The target is an Fe-S metabolism associated domain-containing protein from the Bacteroidota/Chlorobiota group.

Target sequence: MTSPADTLDSRQRAIAEEFAFLTDWMLRYEHLIEHAKTMPPLAPEARTDDRLVRGCQSKVWLHTWQEDASGETRFRVEADSEAQIVRGLASLLVRALDGLPPDVVSDADLWFLKETGLAEHLSPNRANGLDAMVRQIREAAA

Starting minibinder: GAREREIARVELHLAQLKKAIANLAQYLRDFKGKYPEEWDEVAKLYRMHQAKYAELQVRLRELRA

Computed backbone of the complex, before any changes:
Amino acid sequence: MTSPADTLDSRQRAIAEEFAFLTDWMLRYEHLIEHAKTMPPLAPEARTDDRLVRGCQSKVWLHTWQEDASGETRFRVEADSEAQIVRGLASLLVRALDGLPPDVVSDADLWFLKETGLAEHLSPNRANGLDAMVRQIREAAA
Amino acid sequence: GAREREIARVELHLAQLKKAIANLAQYLRDFKGKYPEEWDEVAKLYRMHQAKYAELQVRLRELRA
């Protein structure tokens, strides 16, 4: 049985390897925009003000909840945004974190963000939005 | 050899750039007039990819000469 911490690490490694195949940060940034397309949109009725990420200049909705199945609590996250770059960032966070136990999510070391170069190459507005999304996800999982 | 490996690396990079350029062009068409700051950022990225593509085409011709 793979532990939830091992699962988080494996997901982050897969993301990092996907980006490592792309030889420069321009290609990686474009790939982020393309990755946004893998995340289904939220229905309009689910895009409520209380789900908006606080402190993010672009509108980003995070829909989070916790569910119990067979004695295990799982953190669930869905996201959407009209801005495709931040939508791409959200899609990577969803890919890394959805379905893991809340304590694993709240304590997560999201090392893939540095490994992919995204943390270093984002504009200040994009970096602030990413930080706001991570903070809100951790709060929801706590 | 080393020259052949470099040619292959440049060819891969050109293929990656060509795909990215097409995707960015589609974004610019689809989102024109929406999210101006992001649109401008993507437009800059598109031009950077085009410039890099042209640079690598020259490099590839030099390697094959």

All structures and the effects of all swaps are inferred from computer predictions, not measured.

## Mutant 1: positions 38 and 45

The starting binder, our first reference, receives two swaps: E to K at position 38 and L to E at position 45. E38 rests against target A83, Q84 and I85, hydrogen-bonds to the backbone of the last two, and forms a salt bridge with target R126. L45 touches target M26 and Y29.

The mutant comes out far behind in the prediction, and the reference stays. The binder cannot be placed reliably. Lysine may repel R126 and glutamate may suit a hydrophobic patch poorly, but the effects cannot be separated.

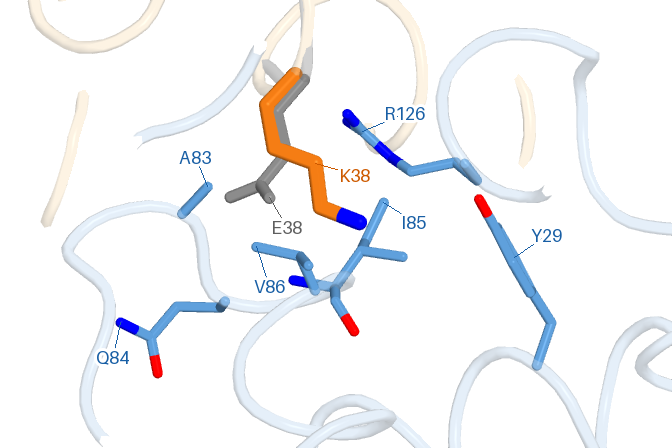
E to K at position 38, laid onto the reference pose near target Q84, I85 and R126, with the old side chain gray, the new orange and target residues blue. Here and below, any dashes link polar atoms that lie close in one sampled model; only those that persist from model to model count as bonds in the text.

## Mutant 2: position 38

E to Q at position 38 keeps the shape of the side chain that pairs with target R126 but removes its charge.

The prediction puts this mutant behind, with no dependable binding arrangement. The negative charge probably matters here, since a carboxylate suits both arginine and backbone NH groups.

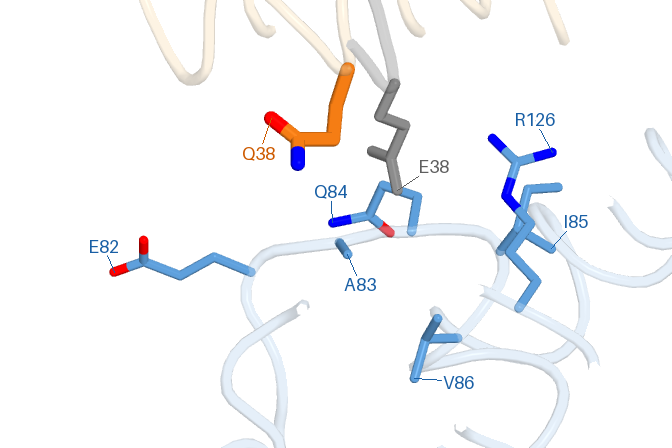
E to Q at position 38, with target Q84, I85 and R126.

## Mutant 3: position 49

The swap is H to F at position 49, where histidine touches target M26 and hydrogen-bonds to its backbone.

The result is about level, so the swap is not kept. F49 lies against target M26, L27 and E30, while binder K52 leaves M26. Broader packing may offset the lost hydrogen bond.

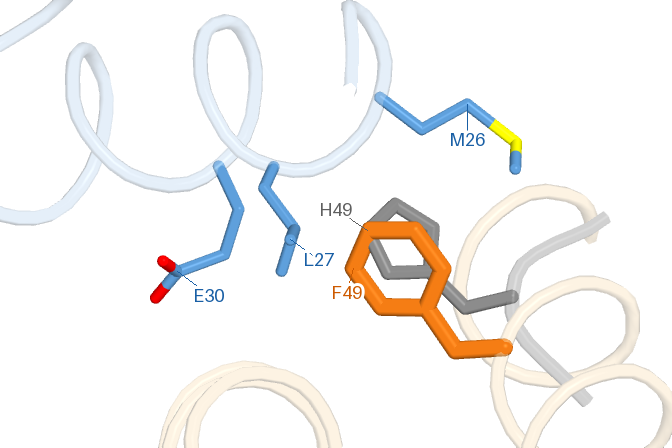
H to F at position 49, beside target M26, L27 and E30.

## Mutant 4: positions 13 and 23

H to N at position 13 comes with N to H at position 23. H13 hydrogen-bonds to target T23 and D24; N23 hydrogen-bonds to target E30 and touches E34.

This pair falls far behind in the prediction. No trustworthy pose emerges, and either swap could be disrupting the first helix's polar contacts.

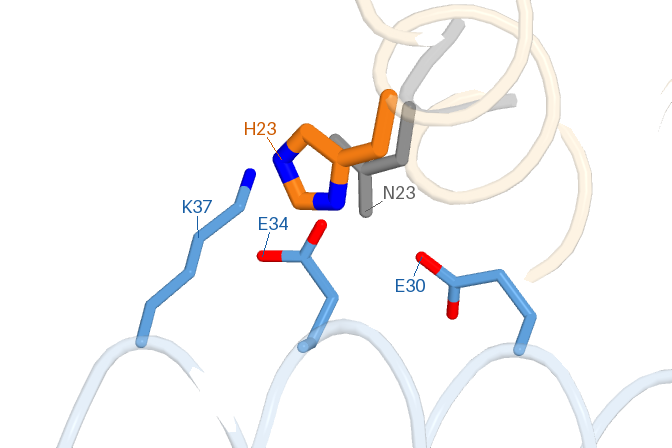
N to H at position 23, near target E30, E34 and K37.

## Mutant 5: positions 41 and 45

Here E to Y at position 41 joins L to I at position 45. E41 touches target Y29 and I85, hydrogen-bonds to Y29 and makes a salt bridge with R126. L45 sits against target M26 and Y29.

The mutant comes out behind. Y41 retains the packing but neither polar bond, and I45 reaches only Y29. Binder H49 and K52 also lose links to target M26, despite some new packing elsewhere. The missing salt bridge is one plausible cause, though neither swap is tested alone.

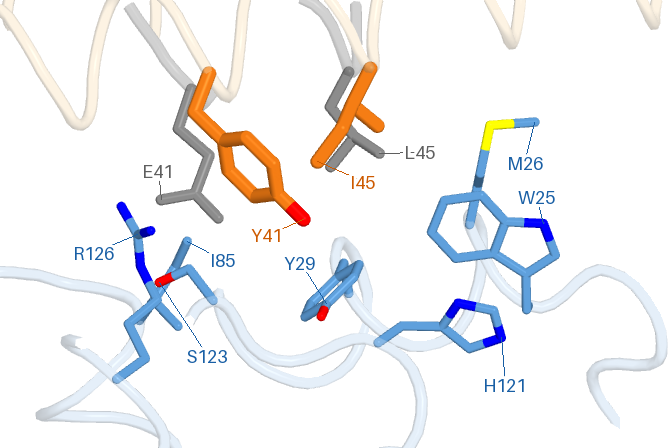
E to Y at position 41 and L to I at position 45, with target M26, Y29, I85 and R126.

## Mutant 6: position 45

L to W at position 45 enlarges the side chain facing target M26 and Y29.

The prediction is essentially a tie, and leucine stays. W45 touches target Y29 and I85, while binder E41 loses its contacts with Y29. The larger ring seems to trade one interaction for another.

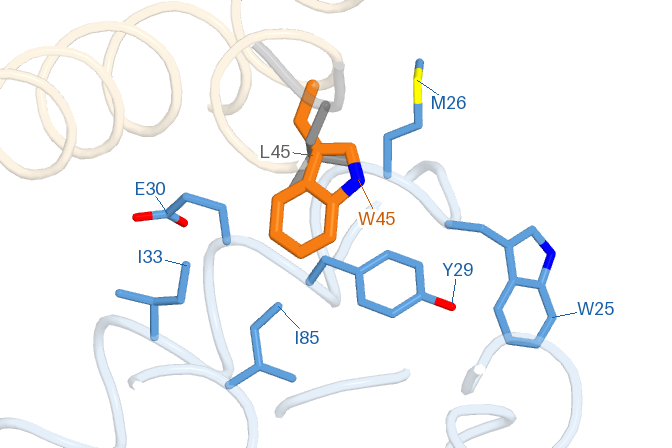
L to W at position 45, among target M26, Y29 and I85.

## Mutant 7: position 37

E to Y at position 37 replaces a glutamate that hydrogen-bonds to target N125.

The mutant lands about even and is set aside. Y37 finds no lasting partner, which suggests that the N125 bond is dispensable. Neighbouring glutamates, binder E37 and E38, can apparently differ greatly in importance.

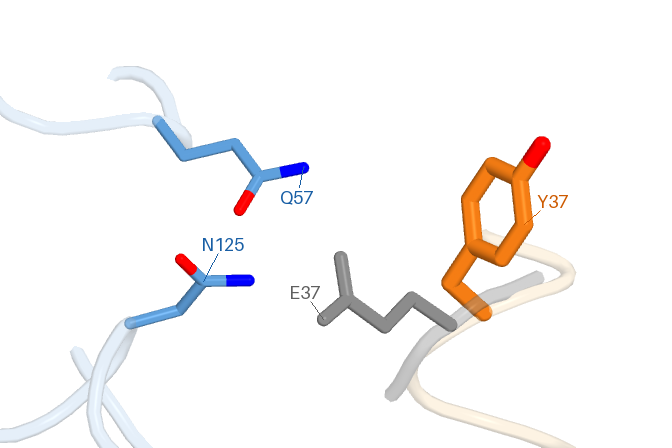
E to Y at position 37, near target Q57 and N125.

## Mutant 8: position 23

N to K at position 23 puts a positive charge where asparagine hydrogen-bonds to target E30 and touches E34.

In the prediction, it comes out behind. K23 touches both glutamates and forms a salt bridge with E34, but the E30 hydrogen bond disappears, as does the one from binder H13 to target T23. Complementary charge seems not to repay those losses.

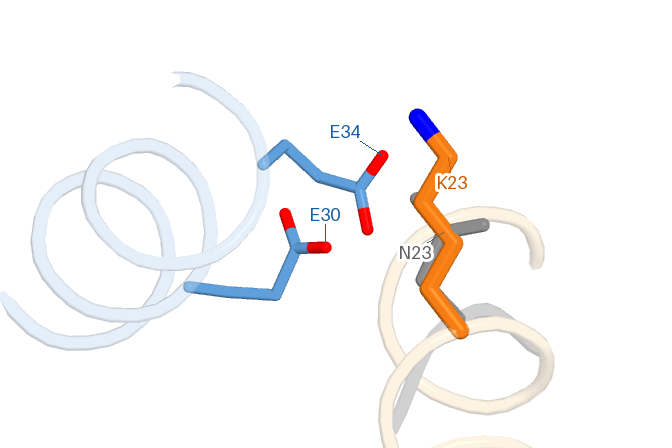
N to K at position 23, with target E30 and E34.

## Mutant 9: position 45

L to M at position 45 offers target M26 and Y29 a more flexible hydrophobic neighbour.

Neither design pulls ahead, so the reference is still the starting binder. M45 keeps only the Y29 contact. Together with the tryptophan result, this suggests tolerance for several hydrophobic shapes.

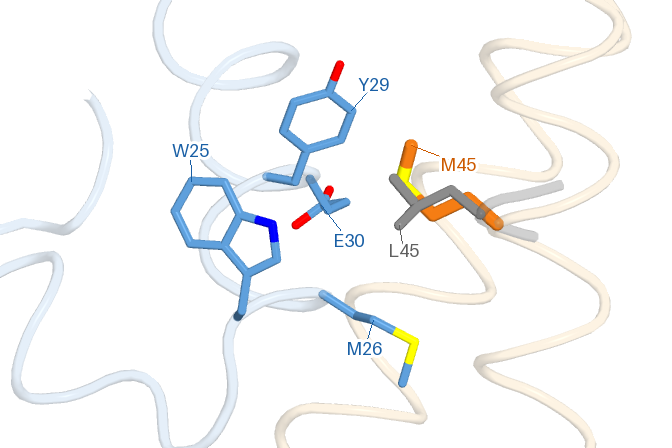
L to M at position 45, near target W25, M26 and Y29.

## Mutant 10: positions 13 and 31

The swaps are H to Y at position 13 and F to Y at position 31. H13 hydrogen-bonds to target T23 and D24, and F31 leans on target Q84.

This mutant comes out ahead in the prediction and becomes the reference. Y13 lies across target T23, D24 and L27, still bonding to D24, while Y31 adds a hydrogen bond to its Q84 contact. Tyrosine's combination of ring and hydroxyl may help at either site or both.

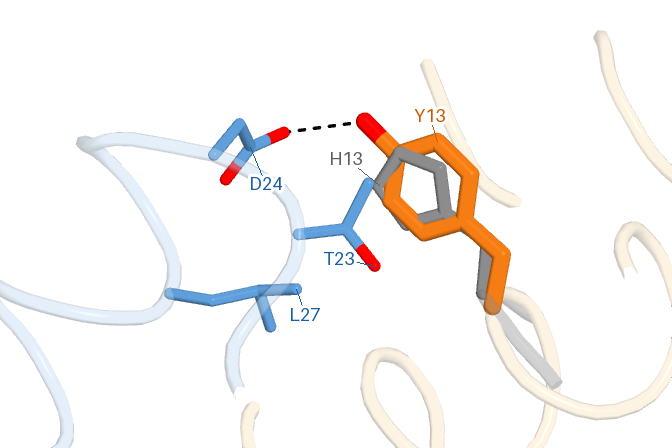
H to Y at position 13, with target T23, D24 and L27.

## Mutant 11: position 49

Next is H to Y at position 49. In the new reference, H49 touches target M26 and L27 and hydrogen-bonds to the M26 backbone.

The prediction leaves this mutant far behind. Yet Y49 touches the same residues and bonds to both backbones, and the only contact lost is between binder L45 and target E30. The contacts do not explain so large a drop.

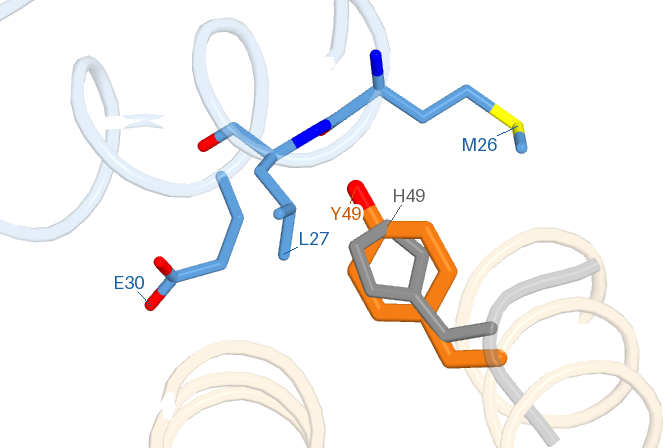
H to Y at position 49, beside target M26, L27 and E30.

## Mutant 12: positions 48 and 49

M to Y at position 48 accompanies H to F at position 49. Both old residues touch target M26; H49 also bonds to its backbone and reaches L27.

The pair finishes roughly level and is not adopted. Y48 stays on target M26, and F49 again spans M26, L27 and E30. Extra aromatic bulk appears to add little here.

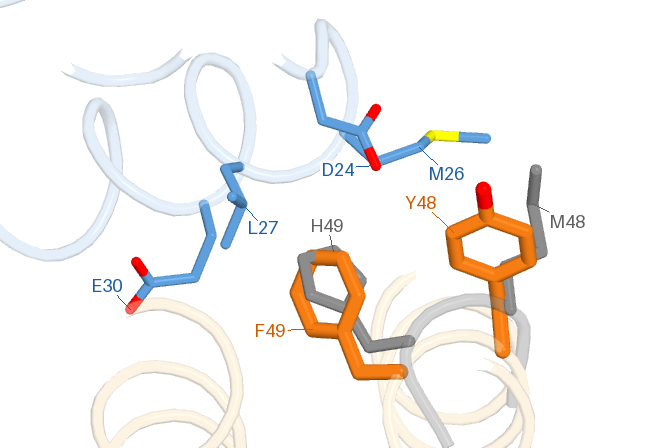
M to Y at position 48 and H to F at position 49, near target M26, L27 and E30.

## Mutant 13: position 22

A to P at position 22 alters a first-helix residue with no consistent target contact.

The mutant moves ahead in the prediction and is carried forward. P22 has no steady partner either. Binder K52 regains target M26, while binder H49 loses its bond to that backbone. Proline usually strains or bends a helix and might shift this one, but the contacts offer no clear explanation.

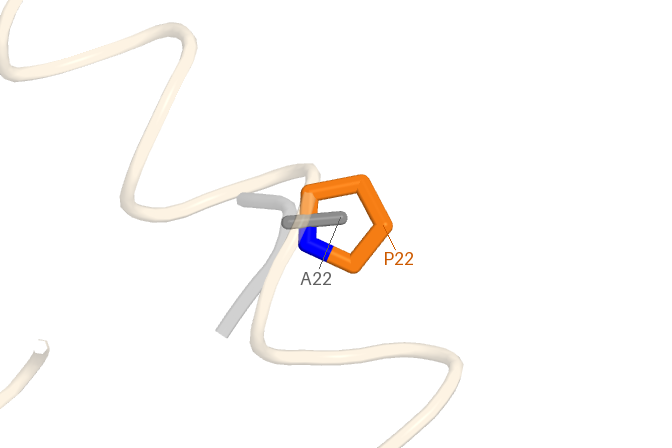
A to P at position 22, with no target residue close enough to draw.

## Mutant 14: position 16

Consider Q to L at position 16. Q16 hydrogen-bonds to the backbone of target F21 and T23 and to the T23 side chain, and touches L22 and L27.

Leucine comes out behind. It rests on target F21, L22 and L27 but cannot make those bonds, and binder Y13 loses touch with T23. This target loop probably needs a polar partner.

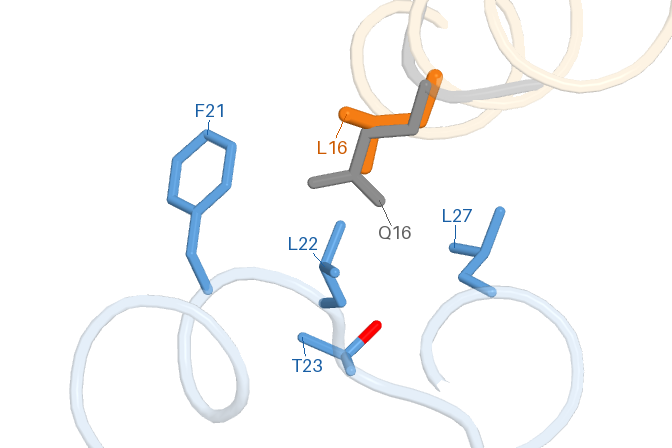
Q to L at position 16, with target F21, L22, T23 and L27.

## Mutant 15: position 49

H to M at position 49 replaces a histidine that now merely touches target M26.

The prediction places this mutant ahead, making it the reference. M49 contacts both target M26 and L27. Phenylalanine and tyrosine also reach both without benefit, so methionine's flexibility may be what helps, although those rings are tested without P22 in the binder.

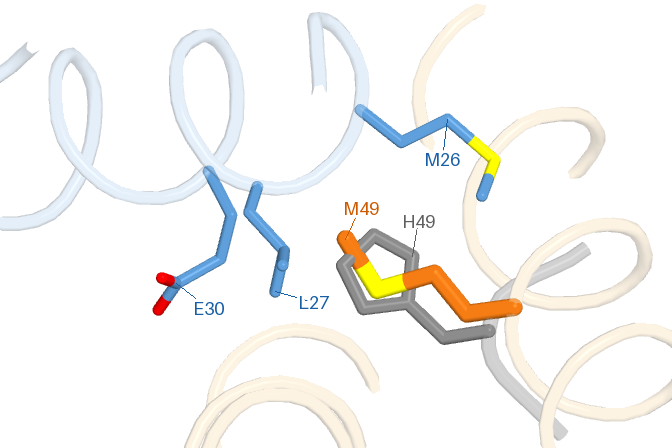
H to M at position 49, beside target M26, L27 and E30.

## Mutant 16: positions 35 and 38

Y to E at position 35 is paired with E to R at position 38. Y35, in the binder's loop, touches and hydrogen-bonds to target E82. E38 still sits against target A83, Q84 and I85, with its two backbone bonds.

The mutant ends up far behind, without a reliable pose. E35 may repel target E82, and arginine cannot accept glutamate's hydrogen bonds; either could contribute.

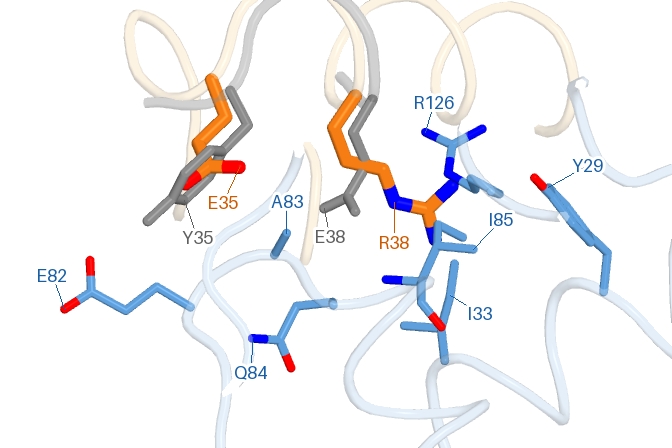
Y to E at position 35 and E to R at position 38, laid onto the reference pose near target E82, Q84, I85 and R126.

## What the target favors

The best design is mutant 15, which carries Y13, P22, Y31 and M49. It comes out far ahead of the start in the prediction, with a confidently modelled interface.

Final sequence: GAREREIARVELYLAQLKKAIPNLAQYLRDYKGKYPEEWDEVAKLYRMMQAKYAELQVRLRELRA

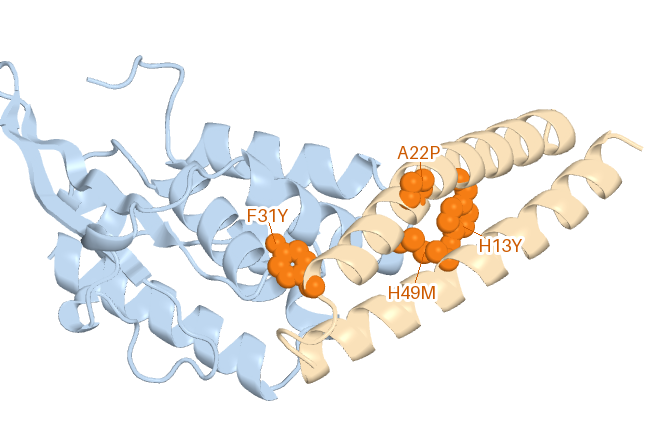
The final complex, with the target pale blue, the binder pale orange and side chains that differ from the start as orange spheres.

On the binder's first helix, the predictions favor side chains that both pack and hydrogen-bond: Q16 at the target loop around T23, N23 at target E30, and the jointly introduced Y13 and Y31 at target D24 and Q84. Proline at position 22 is favored too, for unclear reasons.

On the second helix, they favor glutamate at position 38 against the backbone of target Q84 and I85, and probably at position 41 beside target R126. The target's M26, L27 and Y29 patch suits hydrophobic side chains at binder positions 45, 48 and 49, with methionine the best tried at 49.

The predictions argue against removing or reversing the charge at binder position 38, and against leucine at 16, lysine at 23 and tyrosine at 49.